How does a binder hold a surface that is oily in one patch, polar in the next and charged at the edge? Greasy side chains suit the first but leave polar groups unsatisfied; polar ones do the reverse. That is the problem posed by this site on adenosylcobinamide kinase from Bacillales, an enzyme of vitamin B12 biosynthesis. The binder is a nanobody, which reaches the target mainly through three loops, CDR1, CDR2 and CDR3. All structures and outcomes here are computed by a prediction model, not measured, and real binding may differ.

Target sequence: MIKTPSLIFISGGVRSGKSSFAERKAVEIANELGGQLNYLATGVPSDPEMRLRINKHKQDRVAGKYCWETIEQSNQIEKIADRLNGQDIILLDCVTTLLNNELFFSEQEWTEPFLNSVSDRIITGIKCIKNRAKTLIVVSNEVLYEPLDGNTIVFTYGRILGKIHQLLVKEADQAFLVEAGVPIVMKGVIR

Starting binder sequence: QVQLQESGGGLVQAGGSLRLSCAASGNLFRGMFGGWYRQAPGKEREFVAGIMGSLTEDADSVKGRFTISRDNAKNTVYLQMNSLKPEDTAVYYCAAIDLLEGKFYWGQGTQVTVSS

Co-folded model of the target and the binder:
């Protein structure tokens, strides 16, 4: 008996293969259960890596069985929820970029109330999309920072990203860590 | 890939001023930390000042004397050093941190020497 996860969280380092794994997971779900594939890009349009991925989806559309739609939304992701229905499979790429956009949109001081409001908005937005979509797949970066004495800005950023990741694992039906192209199950049943 | 080009170091008398510049290449934008660190002979590298977005931070040892700023159009971070003291003598390193990738980029360093 096949069970469709509502939320899948995928993390990994730079060049870990996490985005490719996330795309394969989305296509597997579409093959098994149907649905419209949507790539939700939170990066800036001029990003060379993002351009390459969008171009790959365009090439796949010409040659392939499934067509990816692209949604560009750099912040306030809850705004796309009204356009979704229960047939949409959403791949959100990525949380780290979304966090950066949300932190710098207002140019506010990084007080604890502000930081909590940013994390709450991101989690709430993800829940809104999850409730409207067939499946939401969320990709994020596992990042390592060198210890640098006296630098509280970078430390605070890492703490907030870590908090968001913990909350996402809690909400997810499945969670994976991708290392060197190999997905490691961190939560949920392997399919 | 990010490359950092430092300039502005040199010899100055105590009480004097210098301005260090760090021009960055590559895709440095939004969410990139820019900062200055220094290393005096026989000591570990220490934080001097940093800027990220509208946030700035200064080490206690330089507070009130050094000012960090940036010019987004030129992709450049500045360190204005006033009221220099002999204990400010060090190699000053520019750093950039790509928070999306978790990577640190360092310049080659520029010597600042403060004579009494």
């Amino acid at each position: 008996m096949i069970k469709t996860p509502s939320l899948i969280f995928i993390s990994g380092g730079v060049r870990s293969g996490k985005s490719s794994f996330a795309e394969r997971k989305a296509v597997e779900i579409a093959n098994e259960l149907g649905g419209q594939l949507n790539y939700l890009a939170t990066g800036v349009p001029s990003d060379p890596e993002m351009r390459l991925r969008i171009n790959k989806h365009k090439q796949d559309r010409v040659a392939g069985k499934y067509c990816w739609e692209t949604i560009e939304q750099s912040n306030q992701i809850e705004k796309i929820a009204d356009r979704l229905n229960g047939q949409d499979i959403i791949l959100l790429d990525c949380v780290t970029t979304l966090l950066n956009n949300e932190l710098f949109f207002s140019e506010q001081e990084w007080t604890e109330p502000f930081l909590n409001s940013v994390s709450d908005r991101i989690i709430t937005g993800i829940k809104c999309i999850k409730n409207r979509a067939k499946t939401l797949i969320v990709v994020s970066n596992e990042v390592l920072y060198e210890p640098l004495d006296g630098n509280t800005i970078v430390f605070t950023y890492g703490r907030i990203l870590g908090k968001i990741h913990q909350l996402l694992v809690k909400e997810a039906d499945q969670a994976f860590l991708v290392e060197a192209g190999v997905p490691i199950v961190m939560k949920g049943v392997i399919r | 890939q990010v490359q950092l080009q430092e300039s502005g170091g040199g010899l100055v008398q105590a009480g004097g001023s210098l301005r260090l510049s760090c021009a960055a290449s590559g895709n440095l934008f939004r969410g990139m930390f820019g900062g200055w660190y220094r290393q005096a002979p026989g000591k570990e590298r220490e934080f001097v000042a940093g800027i990220m977005g509208s946030l700035t931070e200064d080490a206690d040892s330089v507070k009130g004397r050094f000012t960090i700023s940036r010019d987004n159009a030129k992709n450049t971070v500045y360190l204005q050093m006033n009221s220099l003291k002999p204990e400010d003598t060090a190699v000053y390193y520019c750093a950039a941190i790509d928070l999306l990738e978790g990577k640190f980029y360092w310049g080659q360093g520029t010597q600042v020497t403060v004579s009494s």

Residues are numbered sequentially along each chain. In the starting model, binder F33 (CDR1) covers target N151, I153 and V154. In CDR2, M52 and L55 lie against target F104, W110 and I153, while E57 hydrogen-bonds to T152. In CDR3, I97 and L99 meet target Y145, and L100 rests on T96 and T97. This binder is the first template; each mutant is compared with the template of its moment.

Q: Would you expect F33Q (CDR1), G53T and L55I (both CDR2), made together, to destabilise the binder–target complex?

A: No, complex stability likely stays the same, so the template is kept. F33 lies against target N151, I153 and V154; Q33 hydrogen-bonds to N151 but keeps only I153 as a packing partner. T53 gains contact with target F104 and E107, and I55 swaps I153 for F104 while holding W110. Perhaps the polar gain offsets the lost oily contact, though the three mutations can't be separated.

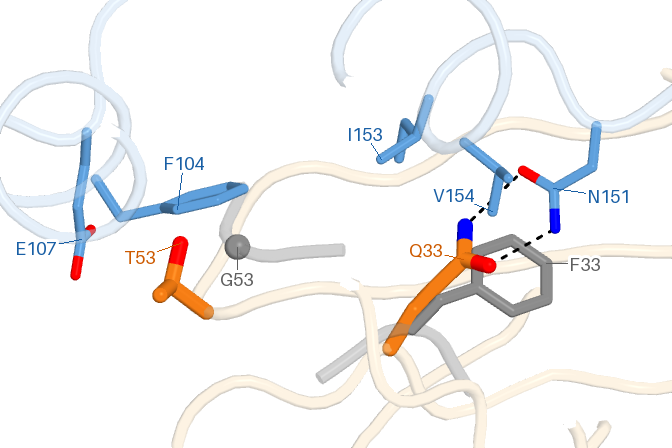
Close-up of F33Q and G53T, old side chains gray, new ones orange and target residues F104, E107, N151, I153 and V154 blue. Throughout, dashed lines are the polar contacts of just the one model drawn; the discussion ignores those that don't recur across predictions.

Q: What would you expect if G31S, F33V (both CDR1) and L99R (CDR3) were applied to the binder and then tested against the target?

A: Expect much weaker binding, likely; the template stands. G31 only grazes target N100 and F104, but F33 covers N151, I153 and V154, and L99 packs against Y145 and Y157, with a backbone hydrogen bond to Y145. In the mutant the model finds no placement it trusts, so there are no new contacts to read. A charged arginine in place of an oily leucine is one plausible cause, but the trio hides which mutation matters.

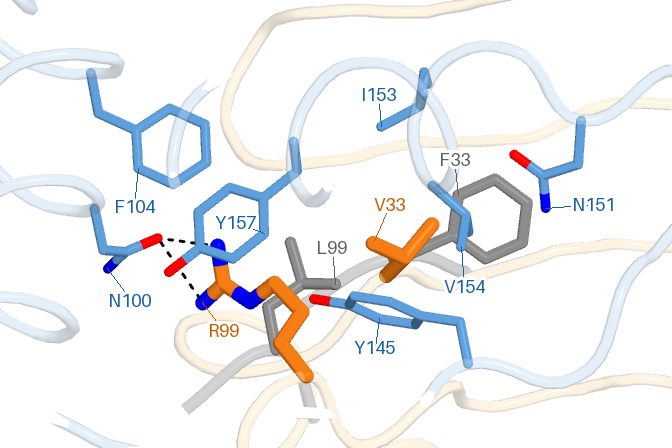
Close-up of L99R and F33V, with target N100, F104, Y145, N151, I153, V154 and Y157 drawn.

Q: I was wondering whether you might tell me if the I97W change, in CDR3, makes this binder a weaker binder of the target.

A: Not weaker, just equivalent, by prediction, and the template stays. I97 touches target Y145 and V154; the larger W97 reaches V143, V154 and Y157. Its neighbours pay for this: L99 gains N100 but loses its packing and backbone hydrogen bond to Y145, and R30 loses a hydrogen bond to N101. The bulkier ring's gains and these losses may roughly cancel.

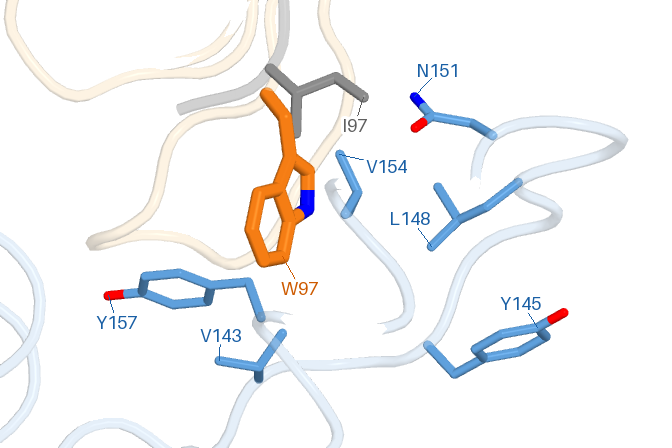
Close-up of I97W, with target V143, Y145, L148, N151, V154 and Y157 drawn.

Q: Is L100P, in CDR3, likely to make the binder stickier toward the target?

A: Yes, likely stickier, and P100 joins the template. L100 packs on target T96 and T97, with a backbone hydrogen bond to N141. P100 keeps all of that, adds contact with N100, and its backbone also bonds to T96. Nearby, L99 gains V154, while R30, M52 and I97 each lose a contact. Proline's ring makes it stiffer than leucine, which may help hold the loop in place.

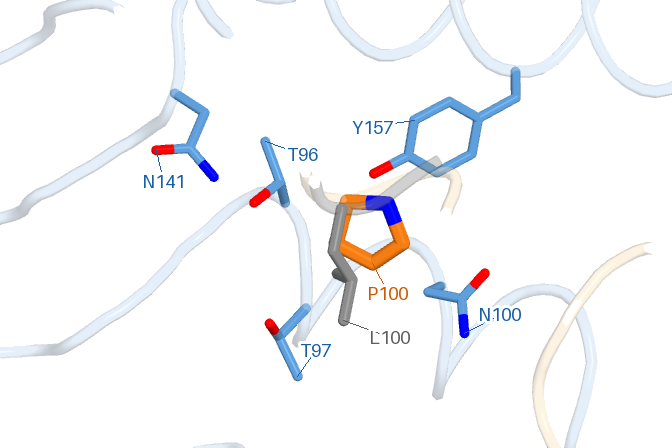
Close-up of L100P, with target T96, T97, N100, N141 and Y157 drawn.

Q: Would the variant carrying L55F, E57S (both CDR2) and P100N (CDR3) bind the target better or worse than the template?

A: Far worse than the template, by prediction, so none is kept. F55 holds the same partners as L55, target W110 and I153. E57 had packed on N151, T152 and I153 and hydrogen-bonded to T152 and I153; S57 merely touches I153. N100 makes new side-chain hydrogen bonds to T96, T97 and target N100, yet these don't rescue the mutant. The shorter serine's lost bonds are a reasonable suspect, but not an isolated one.

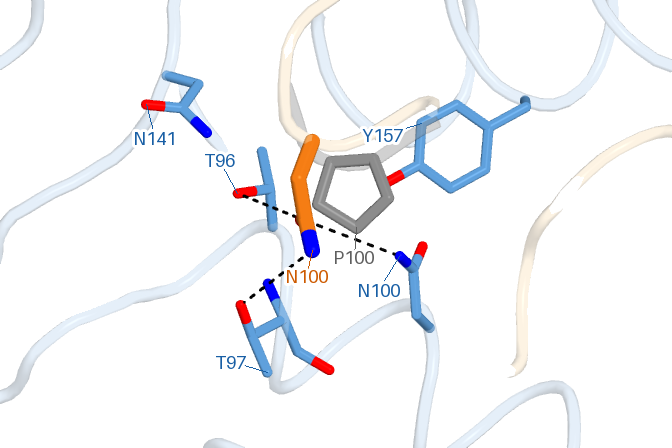
Close-up of P100N, with target T96, T97, N100, N141 and Y157 drawn.

Q: Would you expect L99G, in the middle of CDR3, to destabilise the binder–target complex?

A: Yes, the complex is likely strongly destabilised, and L99 stays. The leucine packs on target Y145, V154 and Y157, and its backbone bonds to Y145. G99 does no more than graze T96 and N141. The whole binder settles differently: F33 loses I153, and P100 loses its backbone bond to T96 and its contact with T97. Glycine has no side chain to fill the oily space, which probably explains the fall, since this mutation is alone.

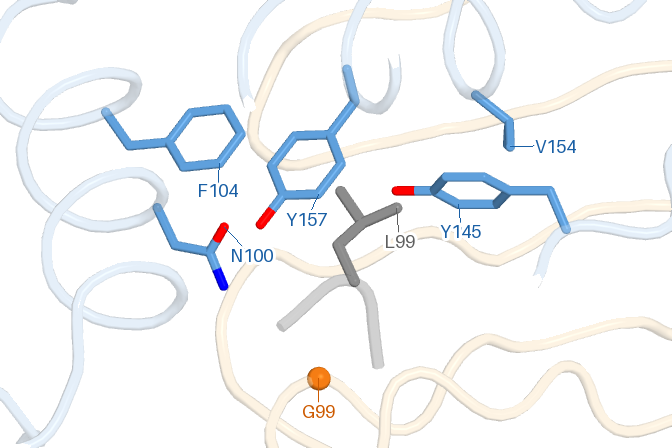
Close-up of L99G, with target N100, F104, Y145, V154 and Y157 drawn.

Q: What would you expect if I97G, L99V and G102I, all in CDR3, were applied to the binder and then tested against the target?

A: Expect much weaker binding, probably; the template is unchanged. I97 brushes target N151 and V154, and G97 touches nothing steadily. V99 keeps Y157 but loses Y145 and V154, along with the backbone bond to Y145. I102 does gain L144. Elsewhere, Y37 loses its hydrogen bond to N151 and P100 its backbone bond to T96. Valine is shorter than leucine, which may matter at 99, but the mutations came together.

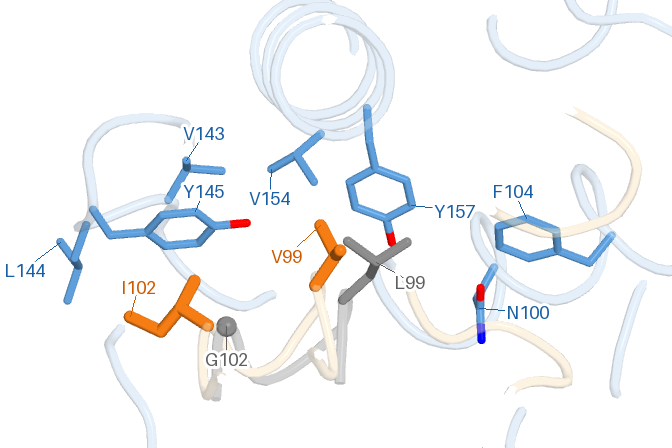
Close-up of L99V and G102I, with target N100, F104, V143, L144, Y145, V154 and Y157 drawn.

Q: I was wondering whether you might tell me if M52L, S54F (both CDR2) and F104D (CDR3), combined, make this binder a weaker binder of the target.

A: Not weaker, just equivalent, the model suggests, and the template holds. L52 keeps M52's contact with target F104 and adds W110 and I153. F54 packs on E107, which S54 only grazed. Binder F104 had packed on target Y145, E146 and L148; D104 has no steady partner. New oily contacts in CDR2 may balance that loss, though the bundle can't prove it.

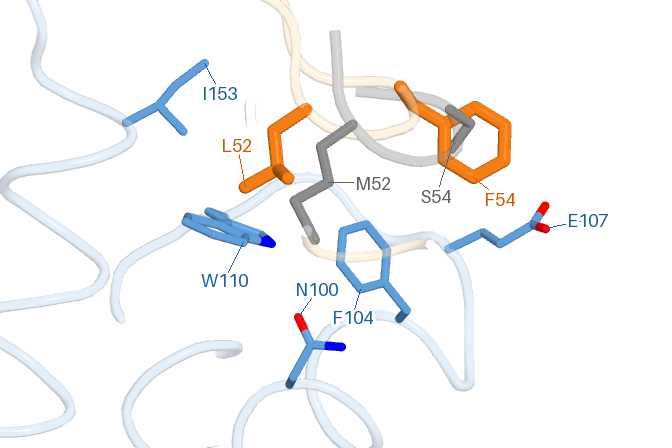
Close-up of M52L and S54F, with target N100, F104, E107, W110 and I153 drawn.

Q: Is P100V, in CDR3, likely to make the binder stickier toward the target?

A: No, likely less sticky, so P100 remains. V100 still packs on target T96 and N100 and keeps the backbone bond to N141, but it loses T97 and the backbone bond to T96. Binder F104 also lets go of Y145. Valine is oily but lacks proline's stiffening ring, a possible reason for the drop.

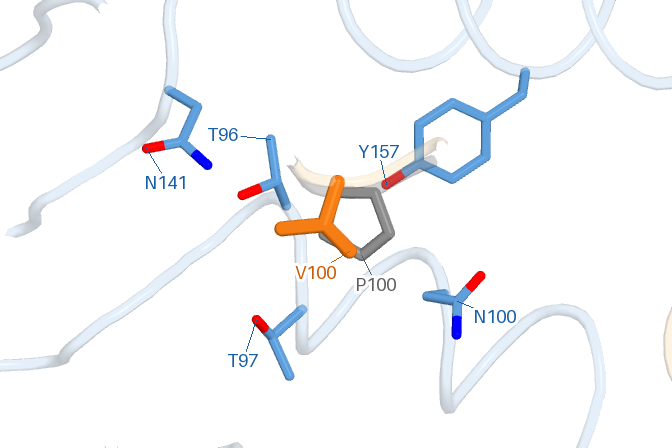
Close-up of P100V, with target T96, T97, N100, N141 and Y157 drawn.

Q: Would the P100W variant, altered at the same CDR3 position, bind the target better or worse than the template?

A: Far worse than the template, by prediction, and P100 remains again. W100 packs on target V14, T96 and N141 and keeps the backbone bond to N141. It gives up T97, N100 and the backbone bond to T96, while binder F104 loses Y145. Tryptophan is much bulkier than proline, and may be too large to sit here without disturbing the loop.

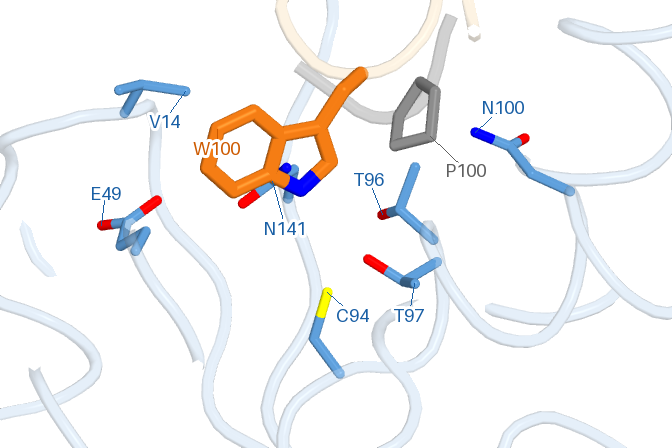
Close-up of P100W, with target V14, E49, C94, T96, T97, N100 and N141 drawn.

Q: Would you expect S54Y, in CDR2, to destabilise the binder–target complex?

A: No, the complex is likely stabilised, and Y54 joins P100 in the template. S54 barely meets target E107. Y54 packs on F104, E107 and Q108, and its side chain hydrogen-bonds to W110 and to the backbone of L103 and Q108. A tyrosine offers both an aromatic face and a polar hydroxyl, which plausibly suits this mixed patch.

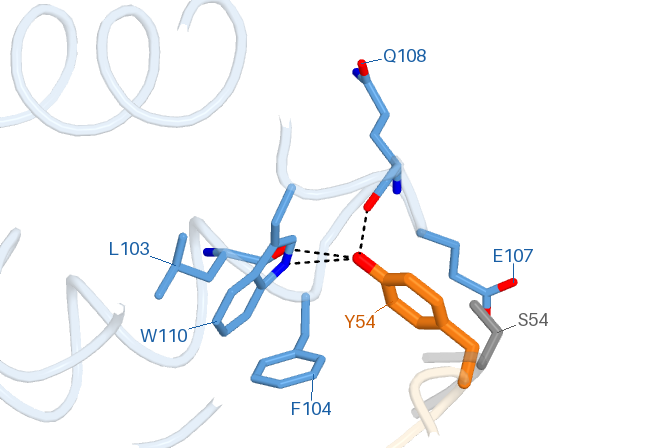
Close-up of S54Y, with target L103, F104, E107, Q108 and W110 drawn.

Q: What would you expect if Y54F (CDR2), I97E and P100L (both CDR3) were applied to the binder and then tested against the target?

A: Expect much weaker binding, likely; the template is retained. F54 keeps Y54's packing on target F104, E107 and Q108 but loses every hydrogen bond. E97 sets a charge against oily V154. L100 keeps T96 and the backbone bond to N141, but not T97, N100 or the backbone bond to T96. F33 and L55 both lose I153, and L99 loses its backbone bond to Y145. Lost polarity at 54 and misplaced charge at 97 are both candidates, neither isolated.

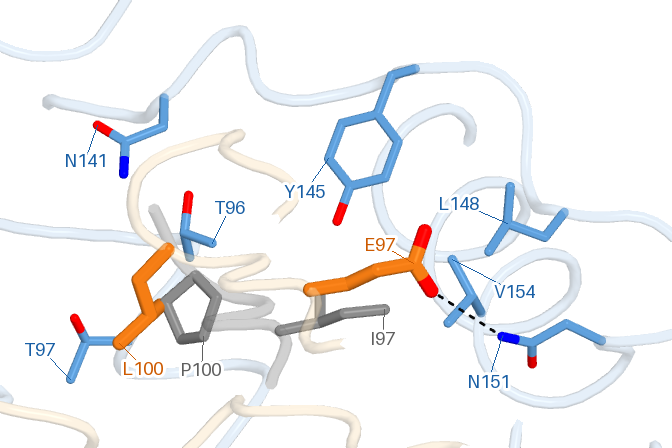
Close-up of P100L and I97E, with target T96, T97, N141, Y145, L148, N151 and V154 drawn.

Q: I was wondering whether you might tell me if the M52L change, in CDR2, makes this binder a weaker binder of the target.

A: Yes, a weaker binder, by prediction, so M52 stays. L52 keeps target F104 and I153 and even adds W110. Yet L55 loses F104 and I153, P100 loses T97, and binder E101 now lies near target E49. Two like charges brought close may repel, which could contribute.

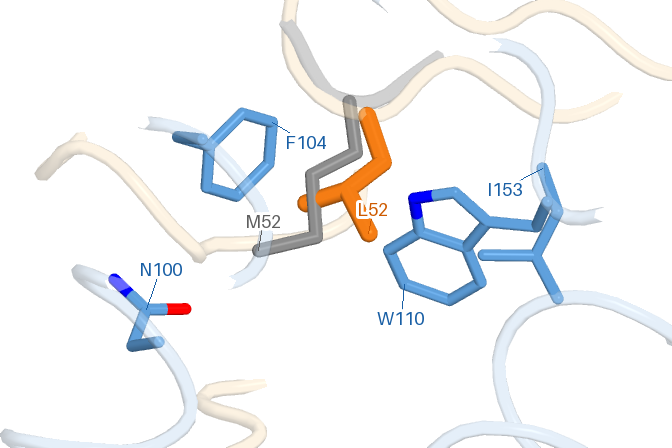
Close-up of M52L, with target N100, F104, W110 and I153 drawn.

Q: Is D58Y, at the end of CDR2, likely to make the binder stickier toward the target?

A: No, likely unchanged, and the template keeps D58. Neither the aspartate nor the tyrosine has a steady contact with the target. Even a large aromatic side chain can add little where it has nothing to touch.

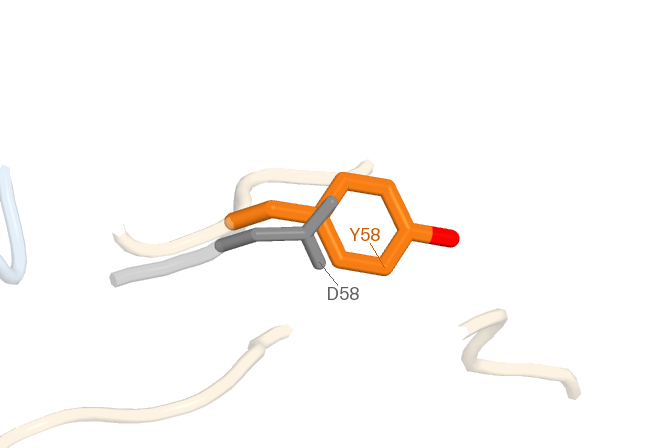
Close-up of D58Y, where no target residue is close enough to be drawn.

Q: Would the P100L variant, which restores the original CDR3 leucine, bind the target better or worse than the template?

A: Worse than the template, by prediction, so P100 is kept. L100 holds target T96 and N100 and the backbone bond to N141, but loses T97 and the backbone bond to T96. Leucine is oily enough to pack here; what it lacks is proline's rigidity, a likely part of the difference.

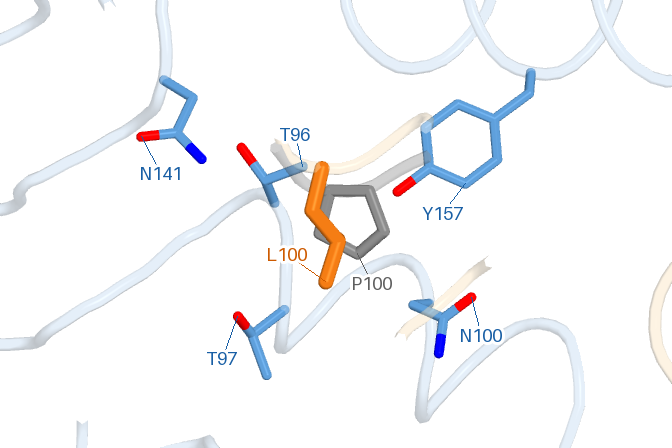
Close-up of P100L, with target T96, T97, N100, N141 and Y157 drawn.

Q: Would you expect F33S (CDR1), P100V and K103Y (both CDR3), made together, to destabilise the binder–target complex?

A: Yes, the complex is likely strongly destabilised, and the template survives intact. F33 packs on target N151, I153 and V154; S33 has no steady contact at all. V100 keeps all of P100's contacts this time, and Y103 gains V14. L55 and E57 both lose I153, and binder F104 loses E146. Serine is too small to replace the aromatic ring at 33, which may be the main cost, though the bundle leaves doubt.

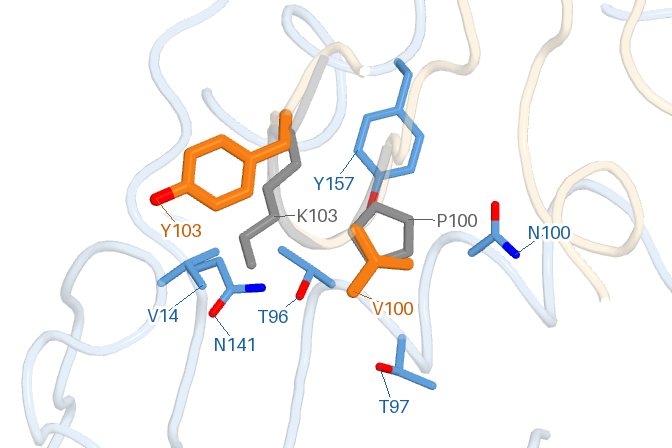
Close-up of P100V and K103Y, with target V14, T96, T97, N100, N141 and Y157 drawn.

Q: What would you expect if F33Y (CDR1), E101R and F104E (both CDR3) were applied to the binder and then tested against the target?

A: Expect stronger binding, probably; all three enter the template. Y33 still packs on target I153 and V154 and now hydrogen-bonds to N151. E101 had packed on V14; R101 forms salt bridges with D47 and E49. E104 only grazes Y145, giving up the packing of binder F104. K103 gains a salt bridge with E49, and I97 gains Y145, while E57 loses a hydrogen bond to T152. Opposite charges meeting at 101 may help, but credit can't be divided among the three.

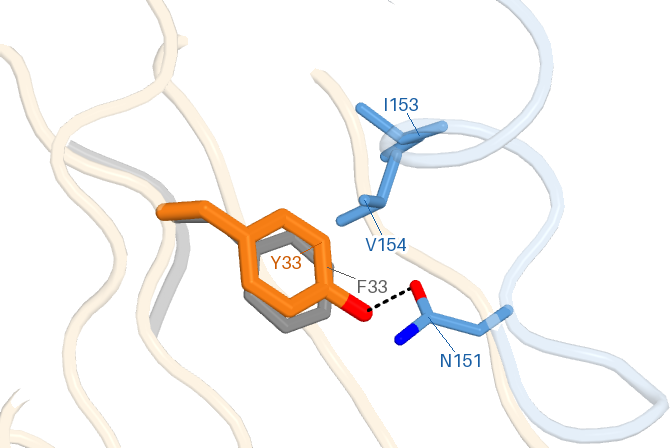
Close-up of F33Y, with target N151, I153 and V154 drawn.

Q: I was wondering whether you might tell me if the R101Y change, in CDR3, makes this binder a weaker binder of the target.

A: Not weaker, just equivalent, by prediction, so R101 stays. The arginine's salt bridges with target D47 and E49 disappear, but Y101 hydrogen-bonds to D47 and packs on D47, E49 and T97. Tyrosine's polar hydroxyl and broad ring may make up for the missing charge.

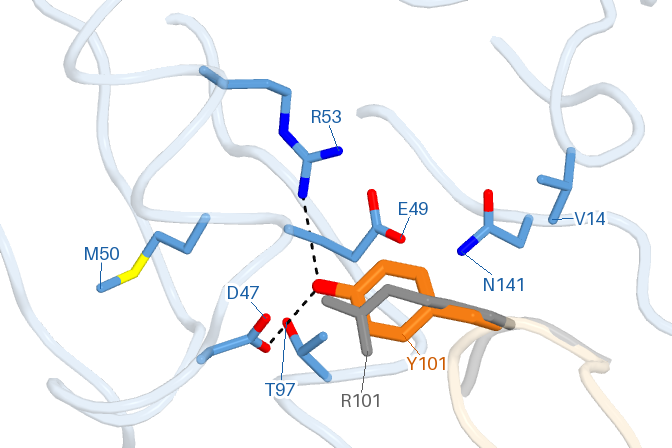
Close-up of R101Y, with target V14, D47, E49, M50, R53, T97 and N141 drawn.

The last template is the overall best, predicted to bind far better than the start. It carries L100P, S54Y, F33Y, E101R and F104E.

Final binder sequence: QVQLQESGGGLVQAGGSLRLSCAASGNLFRGMYGGWYRQAPGKEREFVAGIMGYLTEDADSVKGRFTISRDNAKNTVYLQMNSLKPEDTAVYYCAAIDLPRGKEYWGQGTQVTVSS

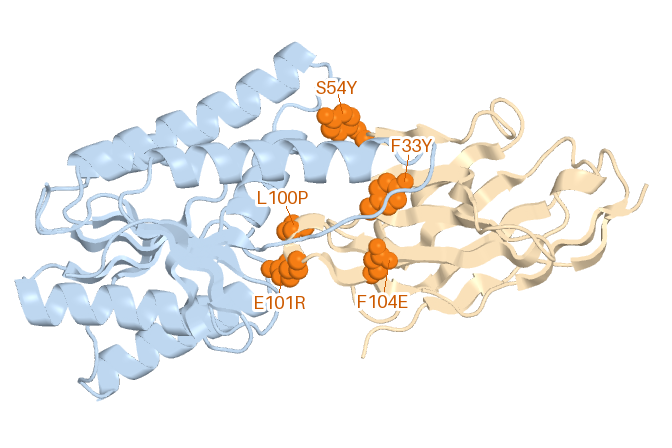
The whole final complex, target pale blue and binder pale orange, with the side chains that differ from the start shown as orange spheres.

Q: So what does this target want from a binder?

A: The predictions favor an oily leucine at binder 99, against target Y145, V154 and Y157; glycine there is costly on its own, and arginine and valine appear only in failing bundles. At 100 they favor proline beside T96, T97, N100 and N141: leucine, valine and tryptophan each do worse alone, and asparagine fails in company. At 54 they favor tyrosine, which pairs ring contact with hydrogen bonds around F104 and Q108. Phenylalanine keeps the ring but not those bonds, and its effect was never isolated.

At 33, an aromatic side chain suits I153 and V154, and tyrosine adds a bond to N151; valine and serine appear only in failing bundles, while glutamine was tolerated in one. Methionine at 52 looks better than leucine in the present setting, though leucine passed in an earlier bundle. Glutamate at 57 is worth keeping for its bonds to T152 and I153, on bundled evidence only. Position 97 accepts isoleucine or tryptophan; glycine and glutamate there are doubtful.

Facing the acidic D47 and E49, position 101 seems to suit arginine or tyrosine, and a lysine at 103 can add a salt bridge. Position 104 appears to tolerate an acid, and 58 offers little to gain. Above all, avoid emptying the oily pocket around 99, crowding the turn at 100, or placing acids close to E49.